The target is a DUF6916 domain-containing protein from Mesorhizobium, possibly a single domain of it: MASVSDFEQGQTFTIEAGGRQIPLELSAVKPIAASPRPGGGFSLLFKGPRDIALPQATYLFTGESGSHEIFIVPVAADATGRLYEAVFN

The starting design is a 93-residue minibinder: MKSSASINYREFLNFAKKEVDELLSSDGDVEDYKELFEELKKEFEKFYGKIKSEIFYNLIGFIYSSADNADYDKETLKFRLEAAKEFLEQLLQ

Modelled complex:
């Protein structure tokens, strides 16, 4: 099971979609104050390339220290990139 | 006859979808979006642990996250409500 301690702002992960490896940077780790999760909930914000729109789904995130299956939701898009949120609640 | 829990859940999903569609269409102010996310959080909480659907639990988490930040602007909340609409469409199929 993923824990907040598995994630640190600035980490880079890779996911595979459409036969391509897509880099995502973990840009924020945020606590969720009103979470029913024991020990509290948290969310992760990932920033990805502008030119690749990842649909809402679960992806295998591969990082330096291992892999996690993470469900992400697109939450913003601008000229510099696209933001996705993963919520552990 | 279906259980009352089943009827309440699906009736709620339909009601939530209608509220989301109406706000997105009318484009209220930032407080309208914040109030809707808070309402959704309170109502979806009642079903926590009672529904067998990965989509449902991902939606609850997203609602909690969207309601938890007082500093989101309207454009951000609108983007997030569009995403919540997609979850609701999947649950209602």
């Amino acid at each position: 099971m993923a824990s907040v301690s598995d994630f640190e702002q600035g980490q880079t992960f890779t996911i595979e979609a459409g036969g391509r490896q897509i880099p995502l940077e973990l840009s924020a780790v945020k606590p969720i104050a009103a979470s029913p999760r024991p020990g509290g909930g948290f969310s992760l914000l990932f920033k990805g390339p502008r030119d690749i729109a990842l649909p809402q789904a679960t992806y295998l995130f591969t990082g330096e220290s291992g892999s996690h299956e993470i469900f992400i939701v697109p939450v913003a898009a601008d000229a510099t990139g696209r933001l996705y949120e993963a919520v552990f609640n | 006859m279906k259980s009352s829990a089943s009827i309440n859940y699906r009736e709620f999903l339909n009601f939530a979808k209608k509220e989301v569609d109406e706000l997105l269409s009318s484009d209220g102010d930032v407080e309208d979006y914040k109030e809707l996310f808070e309402e959704l959080k309170k109502e979806f909480e009642k079903f926590y642990g009672k529904i067998k659907s990965e989509i449902f639990y991902n939606l609850i988490g997203f609602i909690y996250s969207s309601a938890d930040n007082a500093d989101y602007d309207k454009e951000t909340l609108k983007f997030r409500l569009e995403a919540a609409k997609e979850f609701l469409e999947q649950l209602l199929q």

The target site spans strand residues P31, I32, S43, F71, V73 to A76, E85, V87 and F88, and loop residues A33 to R37, Q56 and N89. The binder meets it mainly with helices 3 and 4. Every structure and outcome here is computed, and none is measured.

Edits are always to the binder. Each variant is made from the baseline, the best design so far, and compared with it.

## Variant 1

Y64, on helix 3, packs against target P36 and N89. What does Y64W do?

Prediction: The variant is a poorer predicted binder and has no reliable pose. The larger indole may fit badly against this loop. Y64 stays.

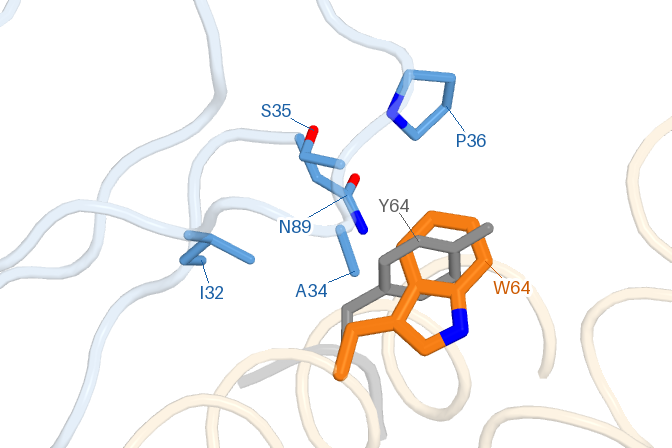
Y64W beside target A34 to P36 and N89, with the old side chain gray, the new one orange and target residues blue. Here and below, any dashes link polar atoms that lie close in one sampled model; some don't hold up in repeat predictions, and the text doesn't count them.

## Variant 2

F15 (helix 1) makes no steady target contact, G61 (helix 3) grazes target V87 and N89, and F87 (helix 4) rests on target Q56, F71 and V73. How do F15V, G61M and F87M fare together?

Prediction: The variant outperforms in silico and becomes the baseline. M61 packs against target P36, V87 and N89, plausibly filling space that glycine left empty. M87 keeps Q56 and F71, V15 makes no steady contact, and binder F79 loses target A76. This comparison cannot apportion the credit.

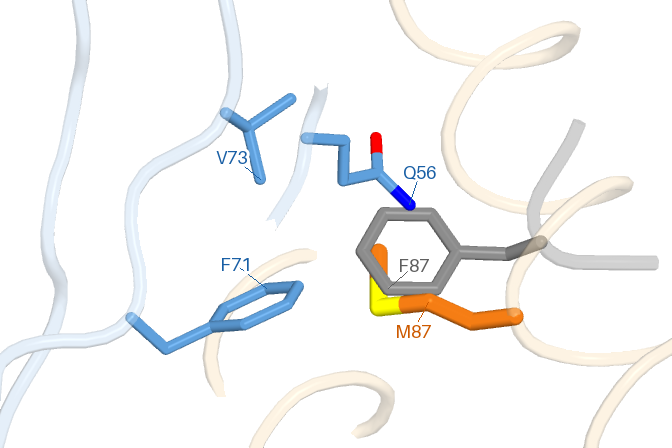
F87M with target Q56, F71 and V73.

## Variant 3

M87 lies against target Q56 and F71. What follows from the reversion M87F?

Prediction: It is computed to be strongly unfavorable, with no dependable pose. Methionine therefore matters in this background, perhaps because it bends where a rigid ring cannot.

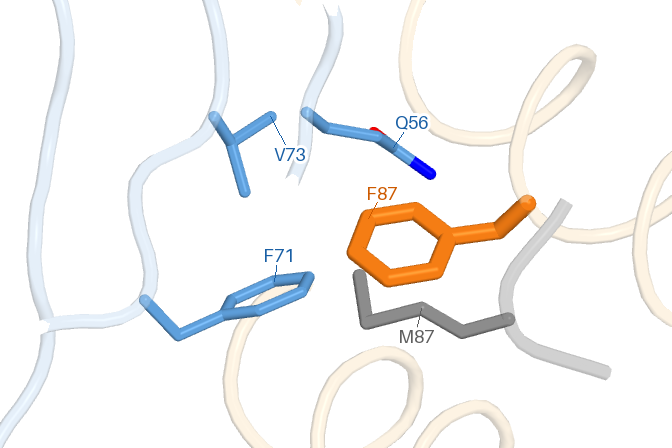
M87F near target Q56, F71 and V73.

## Variant 4

Y64 now covers target A34, S35 and P36. How does Y64M compare?

Prediction: It is a far poorer predicted binder. M64 only brushes target N89. Binder Y48 and M61 lose P36 and Y57 loses N89, although F79 regains A76. With variant 1, this suggests that the loop favors tyrosine's particular size and shape.

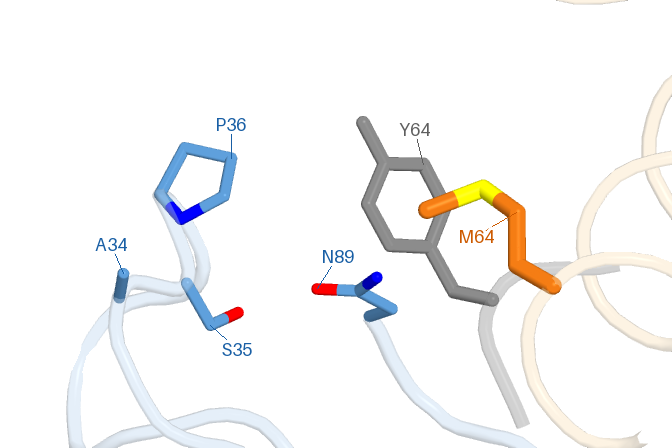
Y64M with target A34 to P36 and N89.

## Variant 5

M61 contacts target P36, V87 and N89; Y64 contacts A34 to P36; M87 contacts Q56 and F71. What comes of M61K, Y64M and M87L?

Prediction: The set is predicted to impair binding severely, leaving the pose uncertain. Y64M is already costly alone, and lysine may add the penalty of burying a charge.

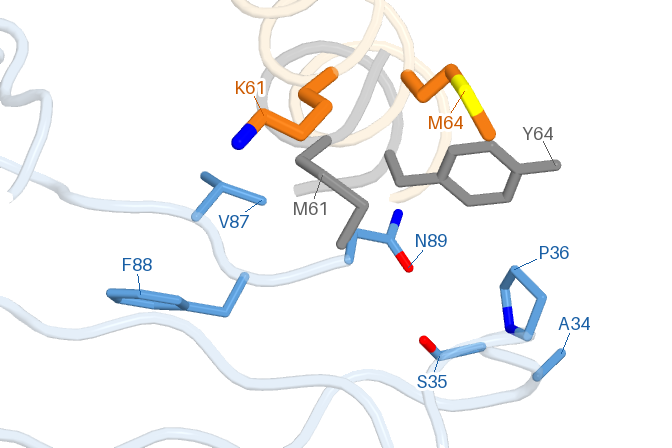
M61K and Y64M near target A34 to P36 and V87 to N89.

## Variant 6

K41 (helix 2) has no steady target contact, loop residue Y48 touches target P36 and R37, and I60 (helix 3) skims P36. What about K41A, Y48A and I60V?

Prediction: Predicted binding is about unchanged, and the baseline stays. None of the new residues holds a steady contact, M61 loses target P36, and Y64 loses A34 and S35. These peripheral contacts appear dispensable here.

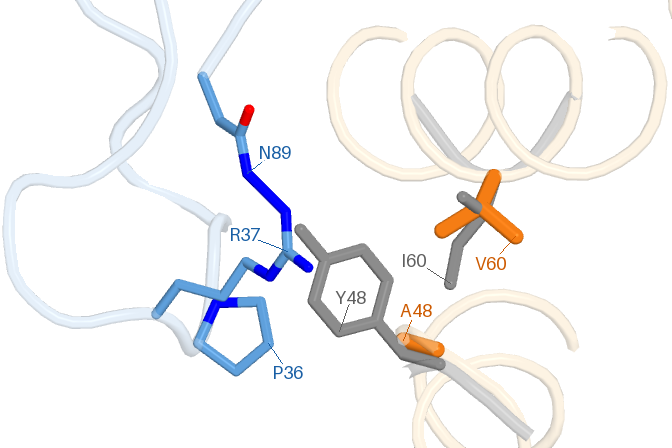
Y48A and I60V with target P36, R37 and N89.

## Variant 7

A83, on helix 4, hydrogen-bonds to target Q56 through its backbone. What is the effect of A83N?

Prediction: This single edit is predicted to improve binding greatly and joins the baseline. N83 keeps the backbone bond, adds hydrogen bonds to target Q56 and the P74 backbone, and packs against V73 and P74. Its short amide, both donor and acceptor, probably satisfies polar groups beyond alanine's reach.

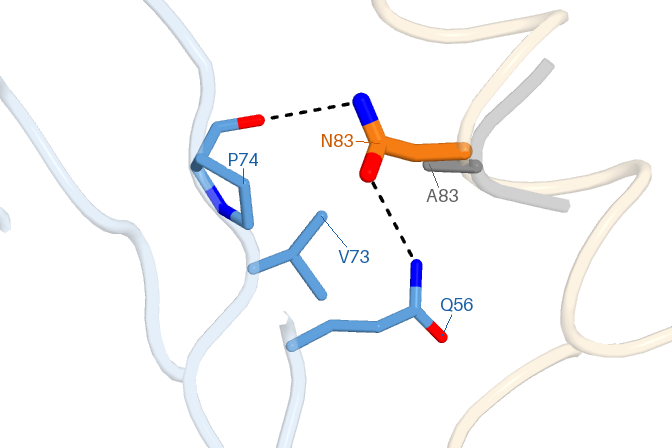
A83N with target Q56, V73 and P74.

## Variant 8

N58 (helix 3) leans on target F71, I60 grazes P36, and E86 (helix 4) lies against Q56. Where do N58L, I60Y and E86N lead?

Prediction: The variant underperforms badly in silico, and its placement is uncertain. Tyrosine might crowd the loop at P36, but no edit is tested alone.

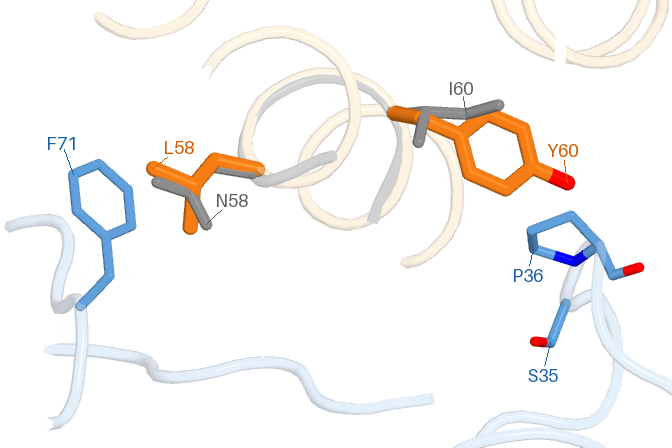
N58L and I60Y, overlaid on the baseline pose, with target S35, P36 and F71.

## Variant 9

F62 (helix 3) packs against target V73 and V75, and F79 (helix 4) against P74 and V75. N83 bonds to Q56 and P74. How do F62Y, F79L and N83P perform?

Prediction: They are computed to be highly unfavorable, with no trustworthy pose. Proline removes the side-chain amide and can distort a helix, while tyrosine brings a hydroxyl to a nonpolar patch. Either could contribute, as could the smaller leucine.

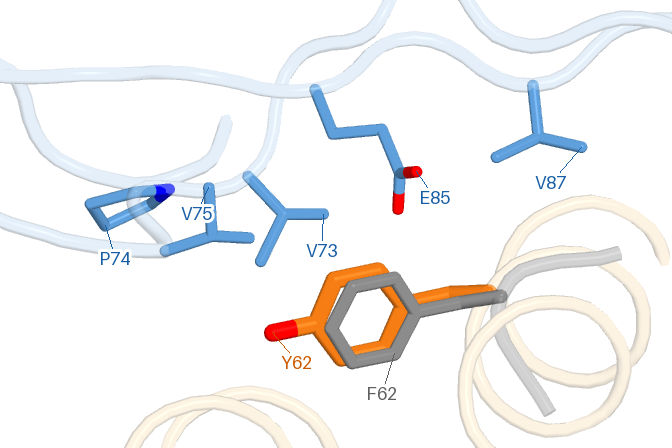
F62Y, overlaid on the baseline pose, with target V73 to V75, E85 and V87.

## Variant 10

On helix 3, Y57 hydrogen-bonds to the target N89 backbone and D68 touches I32. R80 (helix 4) packs against target V75 and forms a salt bridge with E85. What do Y57L, D68V and R80F yield?

Prediction: A much poorer predicted binder results, without a reliable pose. The nonpolar replacements can supply neither the hydrogen bond nor the salt bridge, a likely cause, though individual costs are unknown.

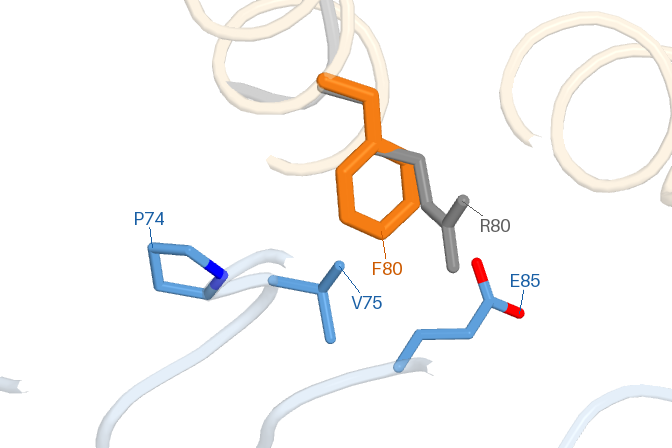
R80F, overlaid on the baseline pose, with target P74, V75 and E85.

## Variant 11

S65, on helix 3, hydrogen-bonds to target E85 and touches V87. What happens with S65R?

Prediction: The edit is predicted to impair binding sharply, and no convincing pose emerges. Arginine could pair with glutamate in principle, but it probably cannot fit where serine sits.

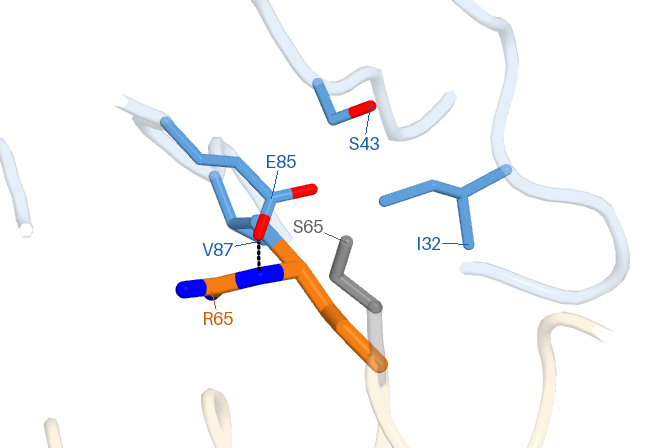
S65R near target I32, S43, E85 and V87.

## Variant 12

Y64 covers target A34 to P36, loop residue Y72 brushes E85, and E86 meets Q56. How do Y64W, Y72M and E86K compare?

Prediction: The variant underperforms by a wide margin in silico. W64 touches target P36 and N89 but leaves A34 and S35, M72 has no steady contact, and K86 only grazes Q56. Binder Y48 loses P36, Y57 its bond to N89, and M61 its contact with F88. Tryptophan may unsettle this edge, though the other edits could share the cost.

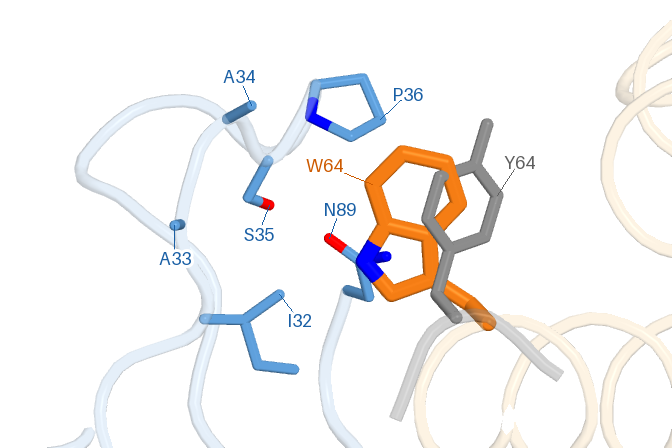
Y64W with target I32 to P36 and N89.

## Variant 13

Q90, on helix 4, makes no steady target contact. What does Q90R do?

Prediction: It is computed to be roughly neutral and is not kept. R90 just reaches target Q56 and F71, apparently too lightly to matter.

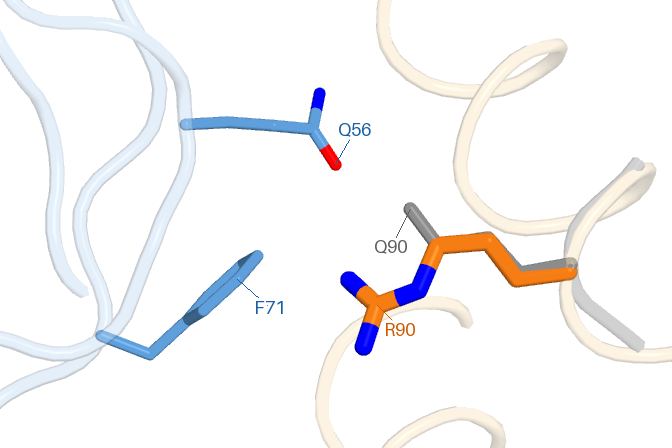
Q90R with target Q56 and F71.

## Variant 14

M87 now rests on target F71. How does M87N fare?

Prediction: It is a far poorer predicted binder, with an unresolved pose. A short polar amide probably covers the aromatic ring poorly. Given variant 3, the position seems to need both nonpolar character and flexibility.

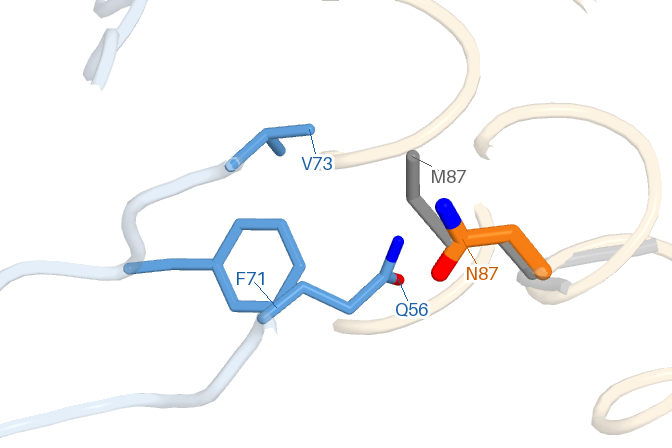
M87N, overlaid on the baseline pose, with target Q56, F71 and V73.

## Variant 15

Y72 skims target E85, E86 contacts Q56, and M87 contacts F71. What follows from Y72F, E86Y and M87Q?

Prediction: The combination is computed to be very unfavorable and lacks a dependable pose. Glutamine approximates methionine's length but is polar, which fits the reading of variant 14, although its effect is not isolated.

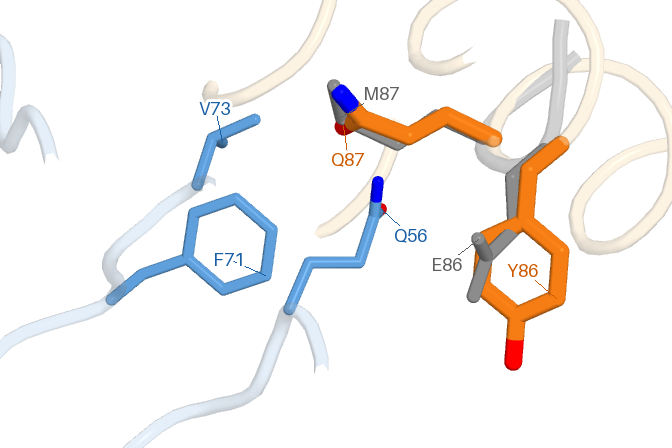
M87Q and E86Y, overlaid on the baseline pose, with target Q56, F71 and V73.

## Variant 16

Y48 touches target P36, loop residue K52 has no steady contact, and M87 meets F71. What comes of Y48A, K52D and M87F?

Prediction: The variant underperforms heavily in silico, with no secure placement. M87F is the likeliest cause, since it is costly alone in variant 3, whereas Y48A is tolerated in variant 6.

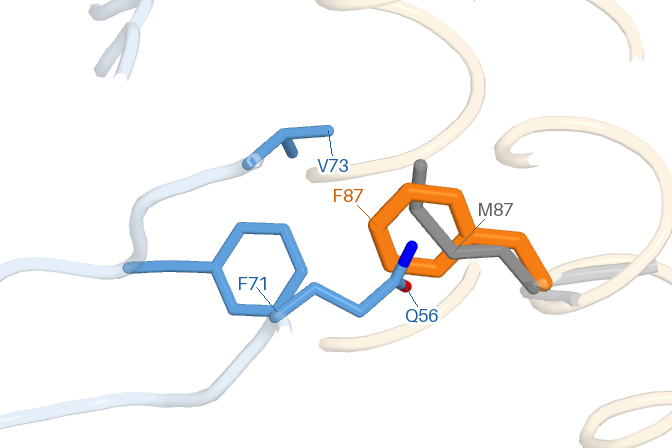
M87F, overlaid on the baseline pose, with target Q56, F71 and V73.

## Variant 17

Y64 lies on target A34 to P36, loop residue D73 has no steady contact, and N83 engages Q56, V73 and P74. How do Y64W, D73T and N83S perform?

Prediction: They are predicted to impair binding. W64 touches only target N89, and T73 makes no steady contact. S83 retains its backbone bond to Q56 and a bond to the P74 backbone, but loses asparagine's other bond and its packing.

Elsewhere, binder E86 gains a hydrogen bond to target Q56 and M87 reaches V73, while Y48 loses P36, M61 loses F88 and D68 loses I32. Both tryptophan's shape and serine's shorter reach may contribute.

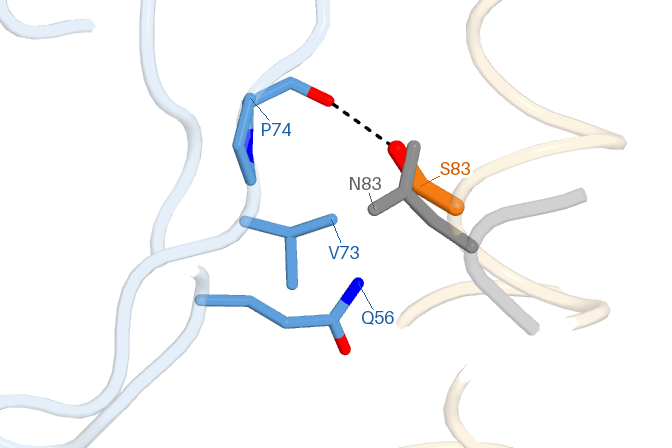
N83S with target Q56, V73 and P74.

## The resulting design

Variant 7 is the best overall, carrying F15V, G61M, A83N and F87M. It is a far better predicted binder than the start, with a confidently modelled interface: MKSSASINYREFLNVAKKEVDELLSSDGDVEDYKELFEELKKEFEKFYGKIKSEIFYNLIMFIYSSADNADYDKETLKFRLENAKEMLEQLLQ

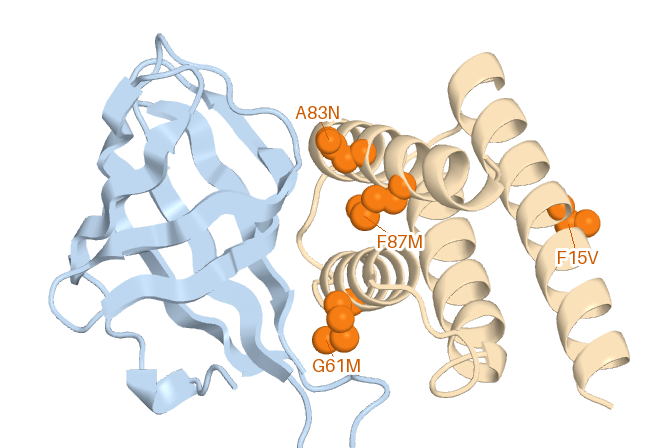
The final complex, with the target pale blue, the binder pale orange and the side chains that differ from the start as orange spheres.

## What this target wants

On binder helix 4, the predictions favor asparagine at 83, bonding to target Q56 and the P74 backbone, and flexible, nonpolar methionine at 87, against F71. On helix 3, they favor tyrosine at 64 for the A34 to P36 loop and small, polar serine at 65 beside E85.

Other preferences rest on combined edits and are less certain: M61 between target P36 and V87 to N89, F62 and F79 over the nonpolar V73 to V75 stretch, R80 paired with E85, and Y57 bonded to the N89 backbone. Binder positions 41, 48, 60 and 90 tolerate some change.

The predictions argue against tryptophan or methionine at 64, arginine at 65, and phenylalanine or asparagine at 87. Matching the space and polarity at each position appears to matter more than adding bulk.